# Side-chain swaps in a minibinder for a DUF4259 protein

The target is a DUF4259 domain-containing protein from Actinomycetes.

Target sequence: MSASGVGPFENDSAMDLLDELRGLDEGEVIDALREALSSATEVEPGDYLDRDLGEPAVAASAVALAKIKGRDSVLEAVELLDAVPEIPSSFFSLVVSALSRVLQEDSEAYGLWVDEGRGDEWKAEVERLLDEAREVTQGA

Starting binder, the first baseline: QRYRKKYTLREALEKFIAAQIAFLDALRAYLESEPGSPEHEFLRGRLKRARTFLAYYFESFIEALEEYRRQHQ

Predicted structure:
Amino acid sequence: MSASGVGPFENDSAMDLLDELRGLDEGEVIDALREALSSATEVEPGDYLDRDLGEPAVAASAVALAKIKGRDSVLEAVELLDAVPEIPSSFFSLVVSALSRVLQEDSEAYGLWVDEGRGDEWKAEVERLLDEAREVTQGA
Amino acid sequence: QRYRKKYTLREALEKFIAAQIAFLDALRAYLESEPGSPEHEFLRGRLKRARTFLAYYFESFIEALEEYRRQHQ
Repeated sequence: MSASGVGPFENDSAMDLLDELRGLDEGEVIDALREALSSATEVEPGDYLDRDLGEPAVAASAVALAKIKGRDSVLEAVELLDAVPEIPSSFFSLVVSALSRVLQEDSEAYGLWVDEGRGDEWKAEVERLLDEAREVTQGA
Repeated sequence: QRYRKKYTLREALEKFIAAQIAFLDALRAYLESEPGSPEHEFLRGRLKRARTFLAYYFESFIEALEEYRRQHQ
């Protein structure tokens, strides 16, 4: 297991995404977030979702949520405070889709935490992000 | 699995080796556990996931090897 905890930034794949984002211009950041999310949604139900696709999707979701909800301290802690542009609320239907996909039984990230006896912990963290993303899609 | 992450040959080999070790560990743990116990059923689930994990990373390794061969024809 290459993760130190169930949090969205507490694994190597998430940290690799964060490193990538720090090296991008603002215009490129939204595209990179979209790509991380889309890569997870493009894995069909019933197919195996590689953790190196699932974990960055969770991290991208957390970054996008931190920005739209004004959580500057979260962005500062991952050194992205001034790096993430405004994200339109329409972006968050993709976040909902990606997090819903990552929560499937065929998700490697999920399965690894289940095998550690901490599947409920991980699921609760991802479901928290999913609930927040749904609120954004429902807000005006 | 058309939407698989692309790995270099070295990365795919490392993932495949790790998957083989995980499978053998899961198999040993399952076989050493007491049939009918709650532990046995949990380990059966772990073994099933380890088998899927192994199959996926075997396929990833074969794809990487084929790509390597194409590049070095």

Every structure and effect described here comes from computer prediction, not from measurement.

1. The binder's Tyr7 sits in a loop and hydrogen-bonds to the target's Asp50 and Asp52. How would you describe the impact of Y7K on predicted binding? Strongly negative, most likely. The variant can no longer be placed reliably on the target. Lysine might seem a natural partner for two aspartates, but its flexible, charged tip apparently cannot replace a hydroxyl held in position by a ring.

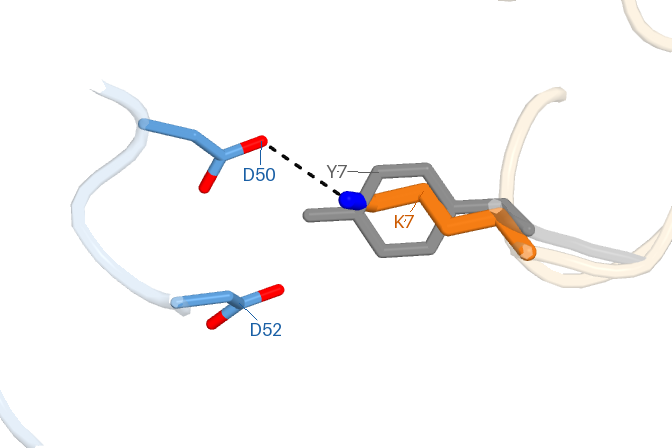
Y7K beside target Asp50 and Asp52, with the old side chain gray, the new one orange and target residues blue. The close-ups each come from a single predicted structure, whose polar contacts are dashed; the text goes by what most predictions agree on, which may be fewer bonds.

2. In the same binder loop, Lys5 rests against the target's Asp50 and Leu53. Is it true that K5F would leave binding unaffected? No, predicted binding drops sharply, and no dependable arrangement of the complex emerges. Phenylalanine removes a positive charge beside an acidic patch, and its rigid ring may fit poorly where a slender chain lay.

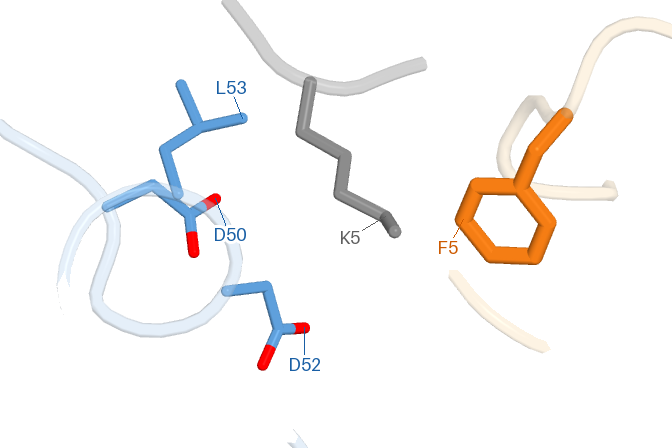
K5F laid onto the baseline's pose, with target Asp50, Asp52 and Leu53.

3. Gln1, at the tip of the binder's loop, touches the target's Asp47. For binding, is the Q1Y variant an upgrade or a downgrade? A predicted downgrade. Tyr1 finds no lasting partner, although the binder's Phe53 gains contact with target Tyr48. The slimmer, polar glutamine seems better able to keep this end of the chain against the target.

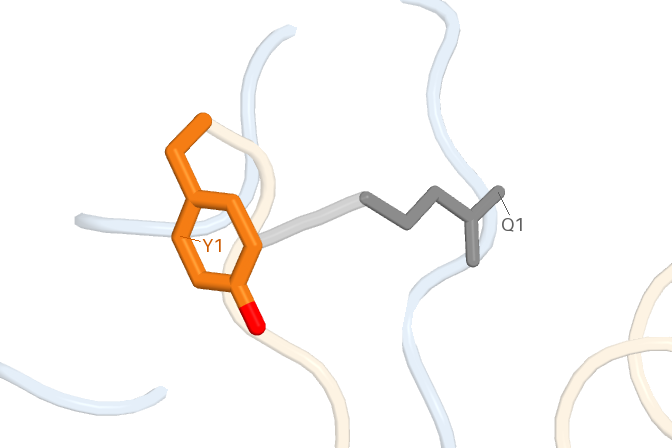
Q1Y, with the old binder laid onto the new pose and no target residue near enough to draw.

4. Thr52, on the binder's second helix, lies against the target's Tyr48. Any binding penalty from T52R? None; the prediction is a bonus, and this variant becomes the baseline. Arg52 keeps the Tyr48 contact and adds a hydrogen bond to the backbone of target Gly46. Its length probably lets it lie along the ring while reaching a partner too distant for threonine.

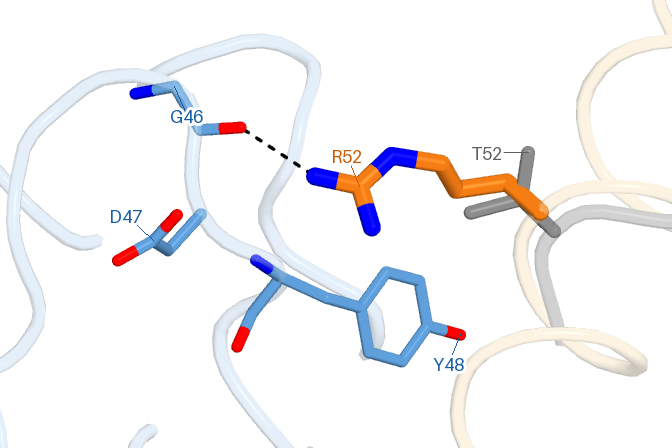
T52R with target Gly46, Asp47 and Tyr48.

5. In this baseline, the binder's Lys5 touches the target's Asp52 and Leu53. What change in predicted affinity results from K5A? It falls. Ala5 still meets Leu53 but no longer reaches Asp52, which suggests that lysine's length, its positive charge or both are useful here.

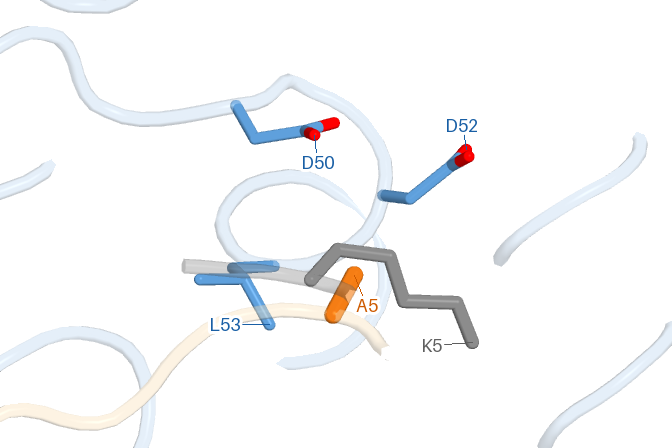
K5A with target Asp50, Asp52 and Leu53.

6. Tyr57, on the binder's second helix, hydrogen-bonds to the target's Asp50 and Glu108 and also leans against Glu108. Is the Y57R variant worth synthesizing if the goal is tighter binding? No, it is predicted to bind far worse. Arg57 forms salt bridges with both acids, and binder Phe53 picks up target Tyr48, so the contacts alone do not explain the loss. Perhaps the new ion pairs cannot repay the cost of stripping water from the charges and giving up a well-fitted ring.

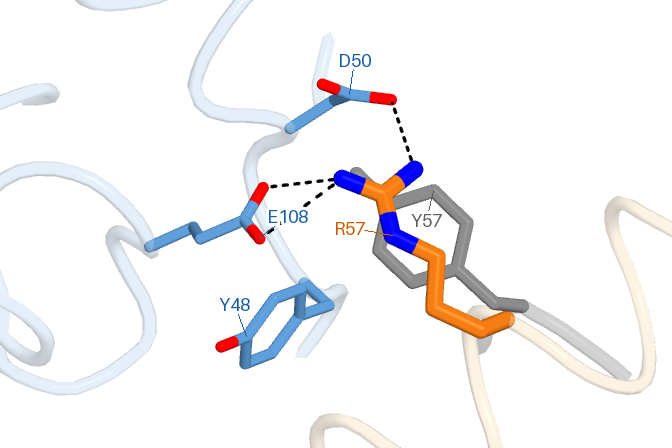
Y57R with target Tyr48, Asp50 and Glu108.

7. Next door on the binder, Tyr56 nestles against the target's Tyr48 and Asp50 and hydrogen-bonds to the latter. What impact would you expect Y56K to have on binding? A heavily negative one, according to the prediction. The variant settles into no trustworthy position on the target. As at binder position 7, lysine seems unable to supply tyrosine's combination of a broad surface and a well-placed hydroxyl.

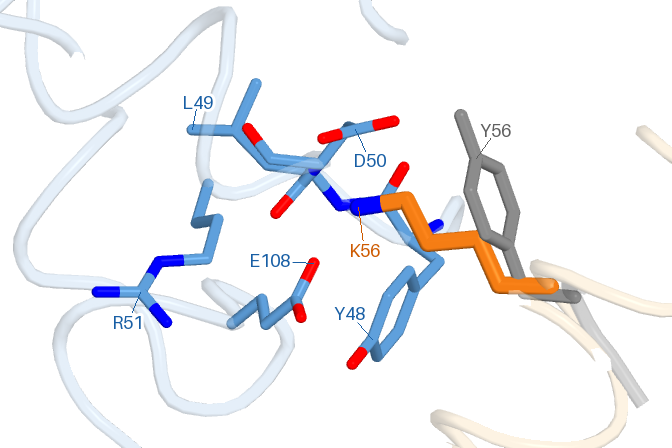
Y56K laid onto the baseline's pose, with target Tyr48, Leu49, Asp50, Arg51 and Glu108.

8. The binder's Arg52 lies along target Tyr48 and hydrogen-bonds to the backbone of target Gly46. Would R52G leave binding unaffected? No, predicted binding drops steeply, and the binder's placement becomes uncertain. Glycine has no side chain to make either contact, and its flexibility may also loosen the helix that carries much of the interface.

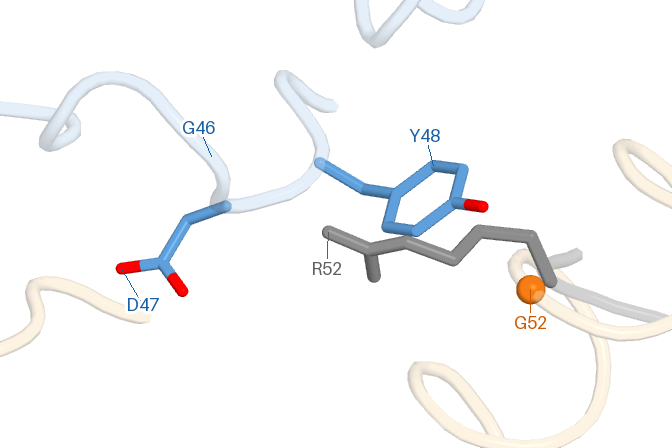
R52G with target Gly46, Asp47 and Tyr48.

9. Back in the binder's loop, Lys5 contacts the target's Asp52 and Leu53. Is the K5Y variant an upgrade or a downgrade? A large downgrade in predicted binding. Tyr5 touches the same residues, so the contacts offer no explanation. Both aromatic swaps here fare far worse than their baselines, while alanine costs less, suggesting that a bulky ring adds a problem beyond the lost charge.

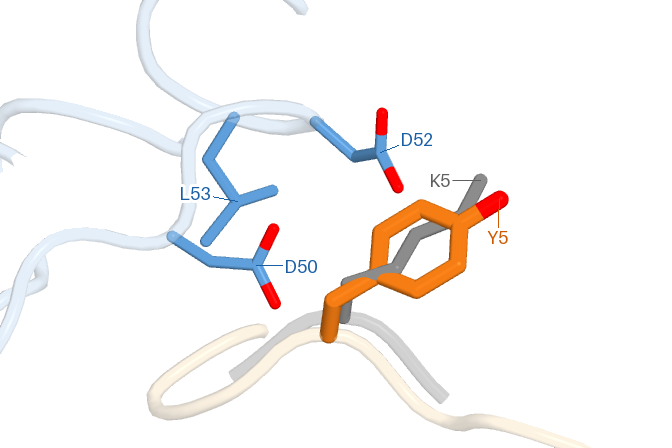
K5Y with target Asp50, Asp52 and Leu53.

10. Tyr3, also in the binder's loop, sits against the target's Glu42 and Val43. Any binding penalty from Y3L? Yes, a penalty is predicted. Leu3 turns up at a different patch, beside target Leu17, Glu20 and Ala36, and binder Lys5 loses touch with target Leu53. The tyrosine probably helps seat the loop in a way that a smaller, purely nonpolar side chain does not.

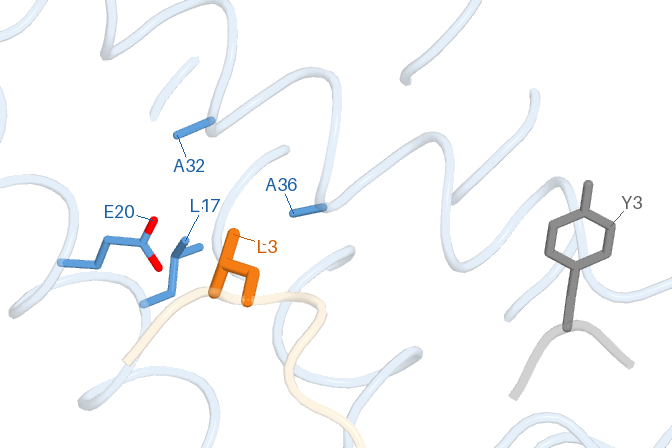
Y3L, with the old binder laid onto the new pose, beside target Leu17, Glu20, Ala32 and Ala36.

11. Ala18, on the binder's first helix, makes no consistent contact with the target. How does predicted affinity change with A18E? It rises, and the swap joins T52R in the baseline. Glu18 has no regular partner on the target either, so direct contacts do not account for the gain. An effect on the binder's own fold is possible, but that is conjecture.

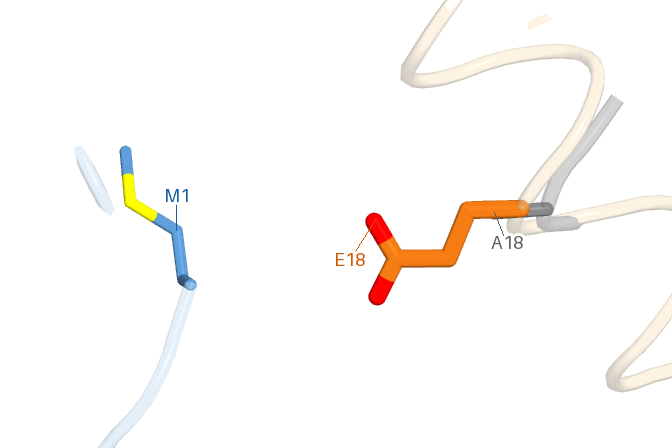
A18E with target Met1.

12. Phe53, on the binder's second helix, rests against the target's Glu108. Is the F53R variant worth synthesizing for tighter binding? Yes, likely so: predicted binding improves greatly, and this becomes the baseline. Arg53 forms a salt bridge with Glu108 and lies against target Tyr48, while binder Tyr3 now touches and hydrogen-bonds to target Ser39. The likely reason is that arginine suits both neighbors, offering a charge to the acid and a long, flat-ended side chain to the ring.

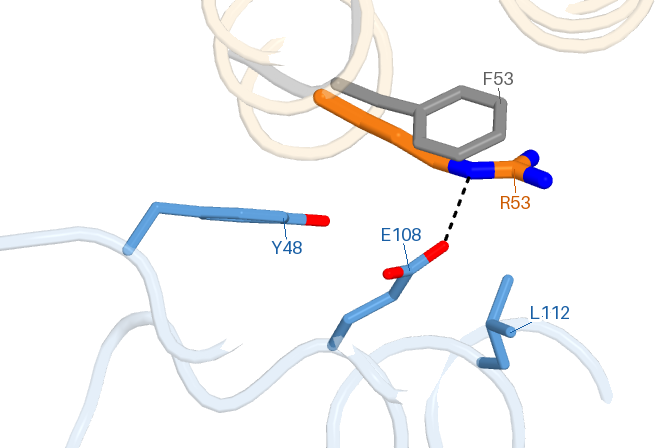
F53R with target Tyr48, Glu108 and Leu112.

13. The binder's Arg52 still touches target Tyr48, but now forms a salt bridge with target Asp106. How would you describe the impact of R52K on predicted binding? Negligible, most likely, so the baseline keeps arginine. Lys52 lies against both residues and preserves the salt bridge, so the two long, basic side chains appear interchangeable here.

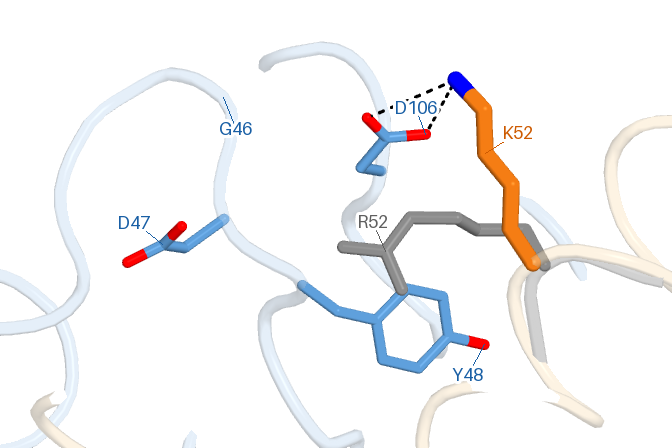
R52K with target Gly46, Asp47, Tyr48 and Asp106.

14. The binder's Arg53 leans on target Tyr48 and pairs with the charge of target Glu108. Is it true that R53Y would leave binding unaffected? No, binding is expected to drop. Tyr53 touches both residues but forms no salt bridge, and binder Tyr57 no longer fits closely against target Asp50. With phenylalanine and tyrosine both trailing arginine, positive charge looks like the important feature at this position.

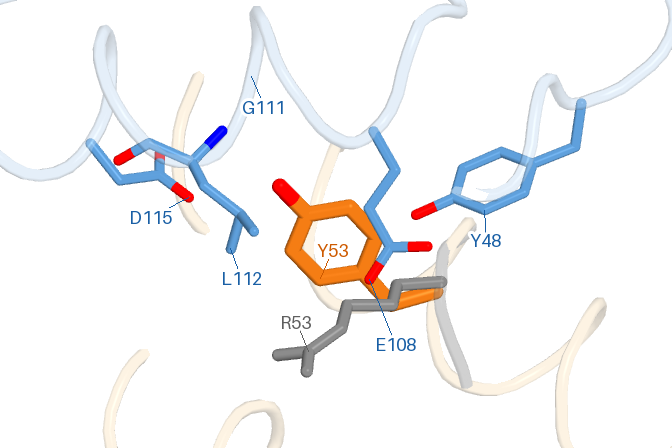
R53Y with target Tyr48, Glu108, Gly111, Leu112 and Asp115.

15. The swap R52T restores the binder's starting threonine in place of the arginine that meets target Tyr48 and Asp106. Is this variant an upgrade or a downgrade? Neither; it is a sideways move in predicted binding, and Arg52 stays. Thr52 keeps the Tyr48 contact and gives up the salt bridge. Arginine's advantage in variant 4 thus seems to depend on the rest of the binder, and may fade once binder Arg53 supplies a positive charge next door.

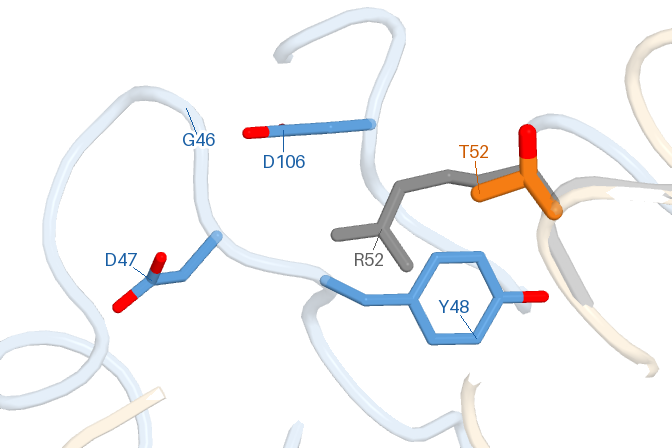
R52T with target Gly46, Asp47, Tyr48 and Asp106.

16. Phe42, near the start of the binder's second helix, contacts the target's Val114 and Asp115. Any binding penalty from F42L? None is predicted, and no bonus either, so the baseline is unchanged. Leu42 makes no persistent contact with the target, which suggests that the ring's contacts contribute little.

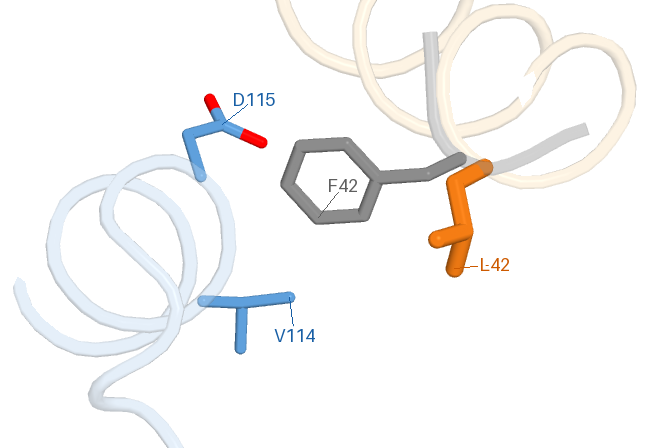
F42L with target Val114 and Asp115.

The best design overall is A18E + T52R + F53R. It ranks far above the start, and its interface is predicted with confidence.

Final sequence: QRYRKKYTLREALEKFIEAQIAFLDALRAYLESEPGSPEHEFLRGRLKRARRRLAYYFESFIEALEEYRRQHQ

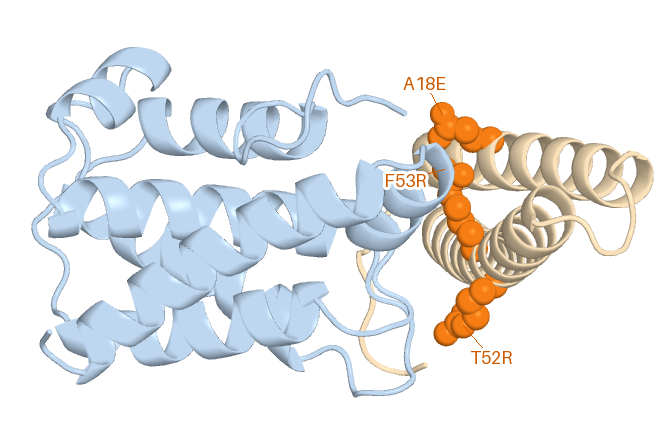
The whole final complex, with the target pale blue, the binder pale orange and the side chains of A18E + T52R + F53R as orange spheres.

What does this target want from a binder? The predictions favor tyrosines at binder positions 7, 56 and 57, all hydrogen-bonding to target Asp50, with further contacts to target Asp52, Tyr48 and Glu108, respectively. They also favor arginine at binder position 53, where one side chain serves both Tyr48 and Glu108. In the binder's loop, Gln1, Tyr3 and Lys5 each outperform the replacements tried.

Binder position 52 appears to need a side chain against target Tyr48, and arginine, lysine and threonine serve about equally in the final design. Leucine is tolerated at binder position 42, and glutamate is preferred to alanine at 18 for reasons the contacts leave open. The binder's Lys15 and Arg49 form salt bridges with target Asp52 and Asp115, respectively, though no variant tests their importance.

The predictions disfavor aromatic rings at binder position 5, glycine at 52, and trading the central tyrosines for basic residues. Although the target's surface is acidic, added positive charge is expected to help only in particular places, and it makes a poor substitute for a tyrosine that already hydrogen-bonds to those acids.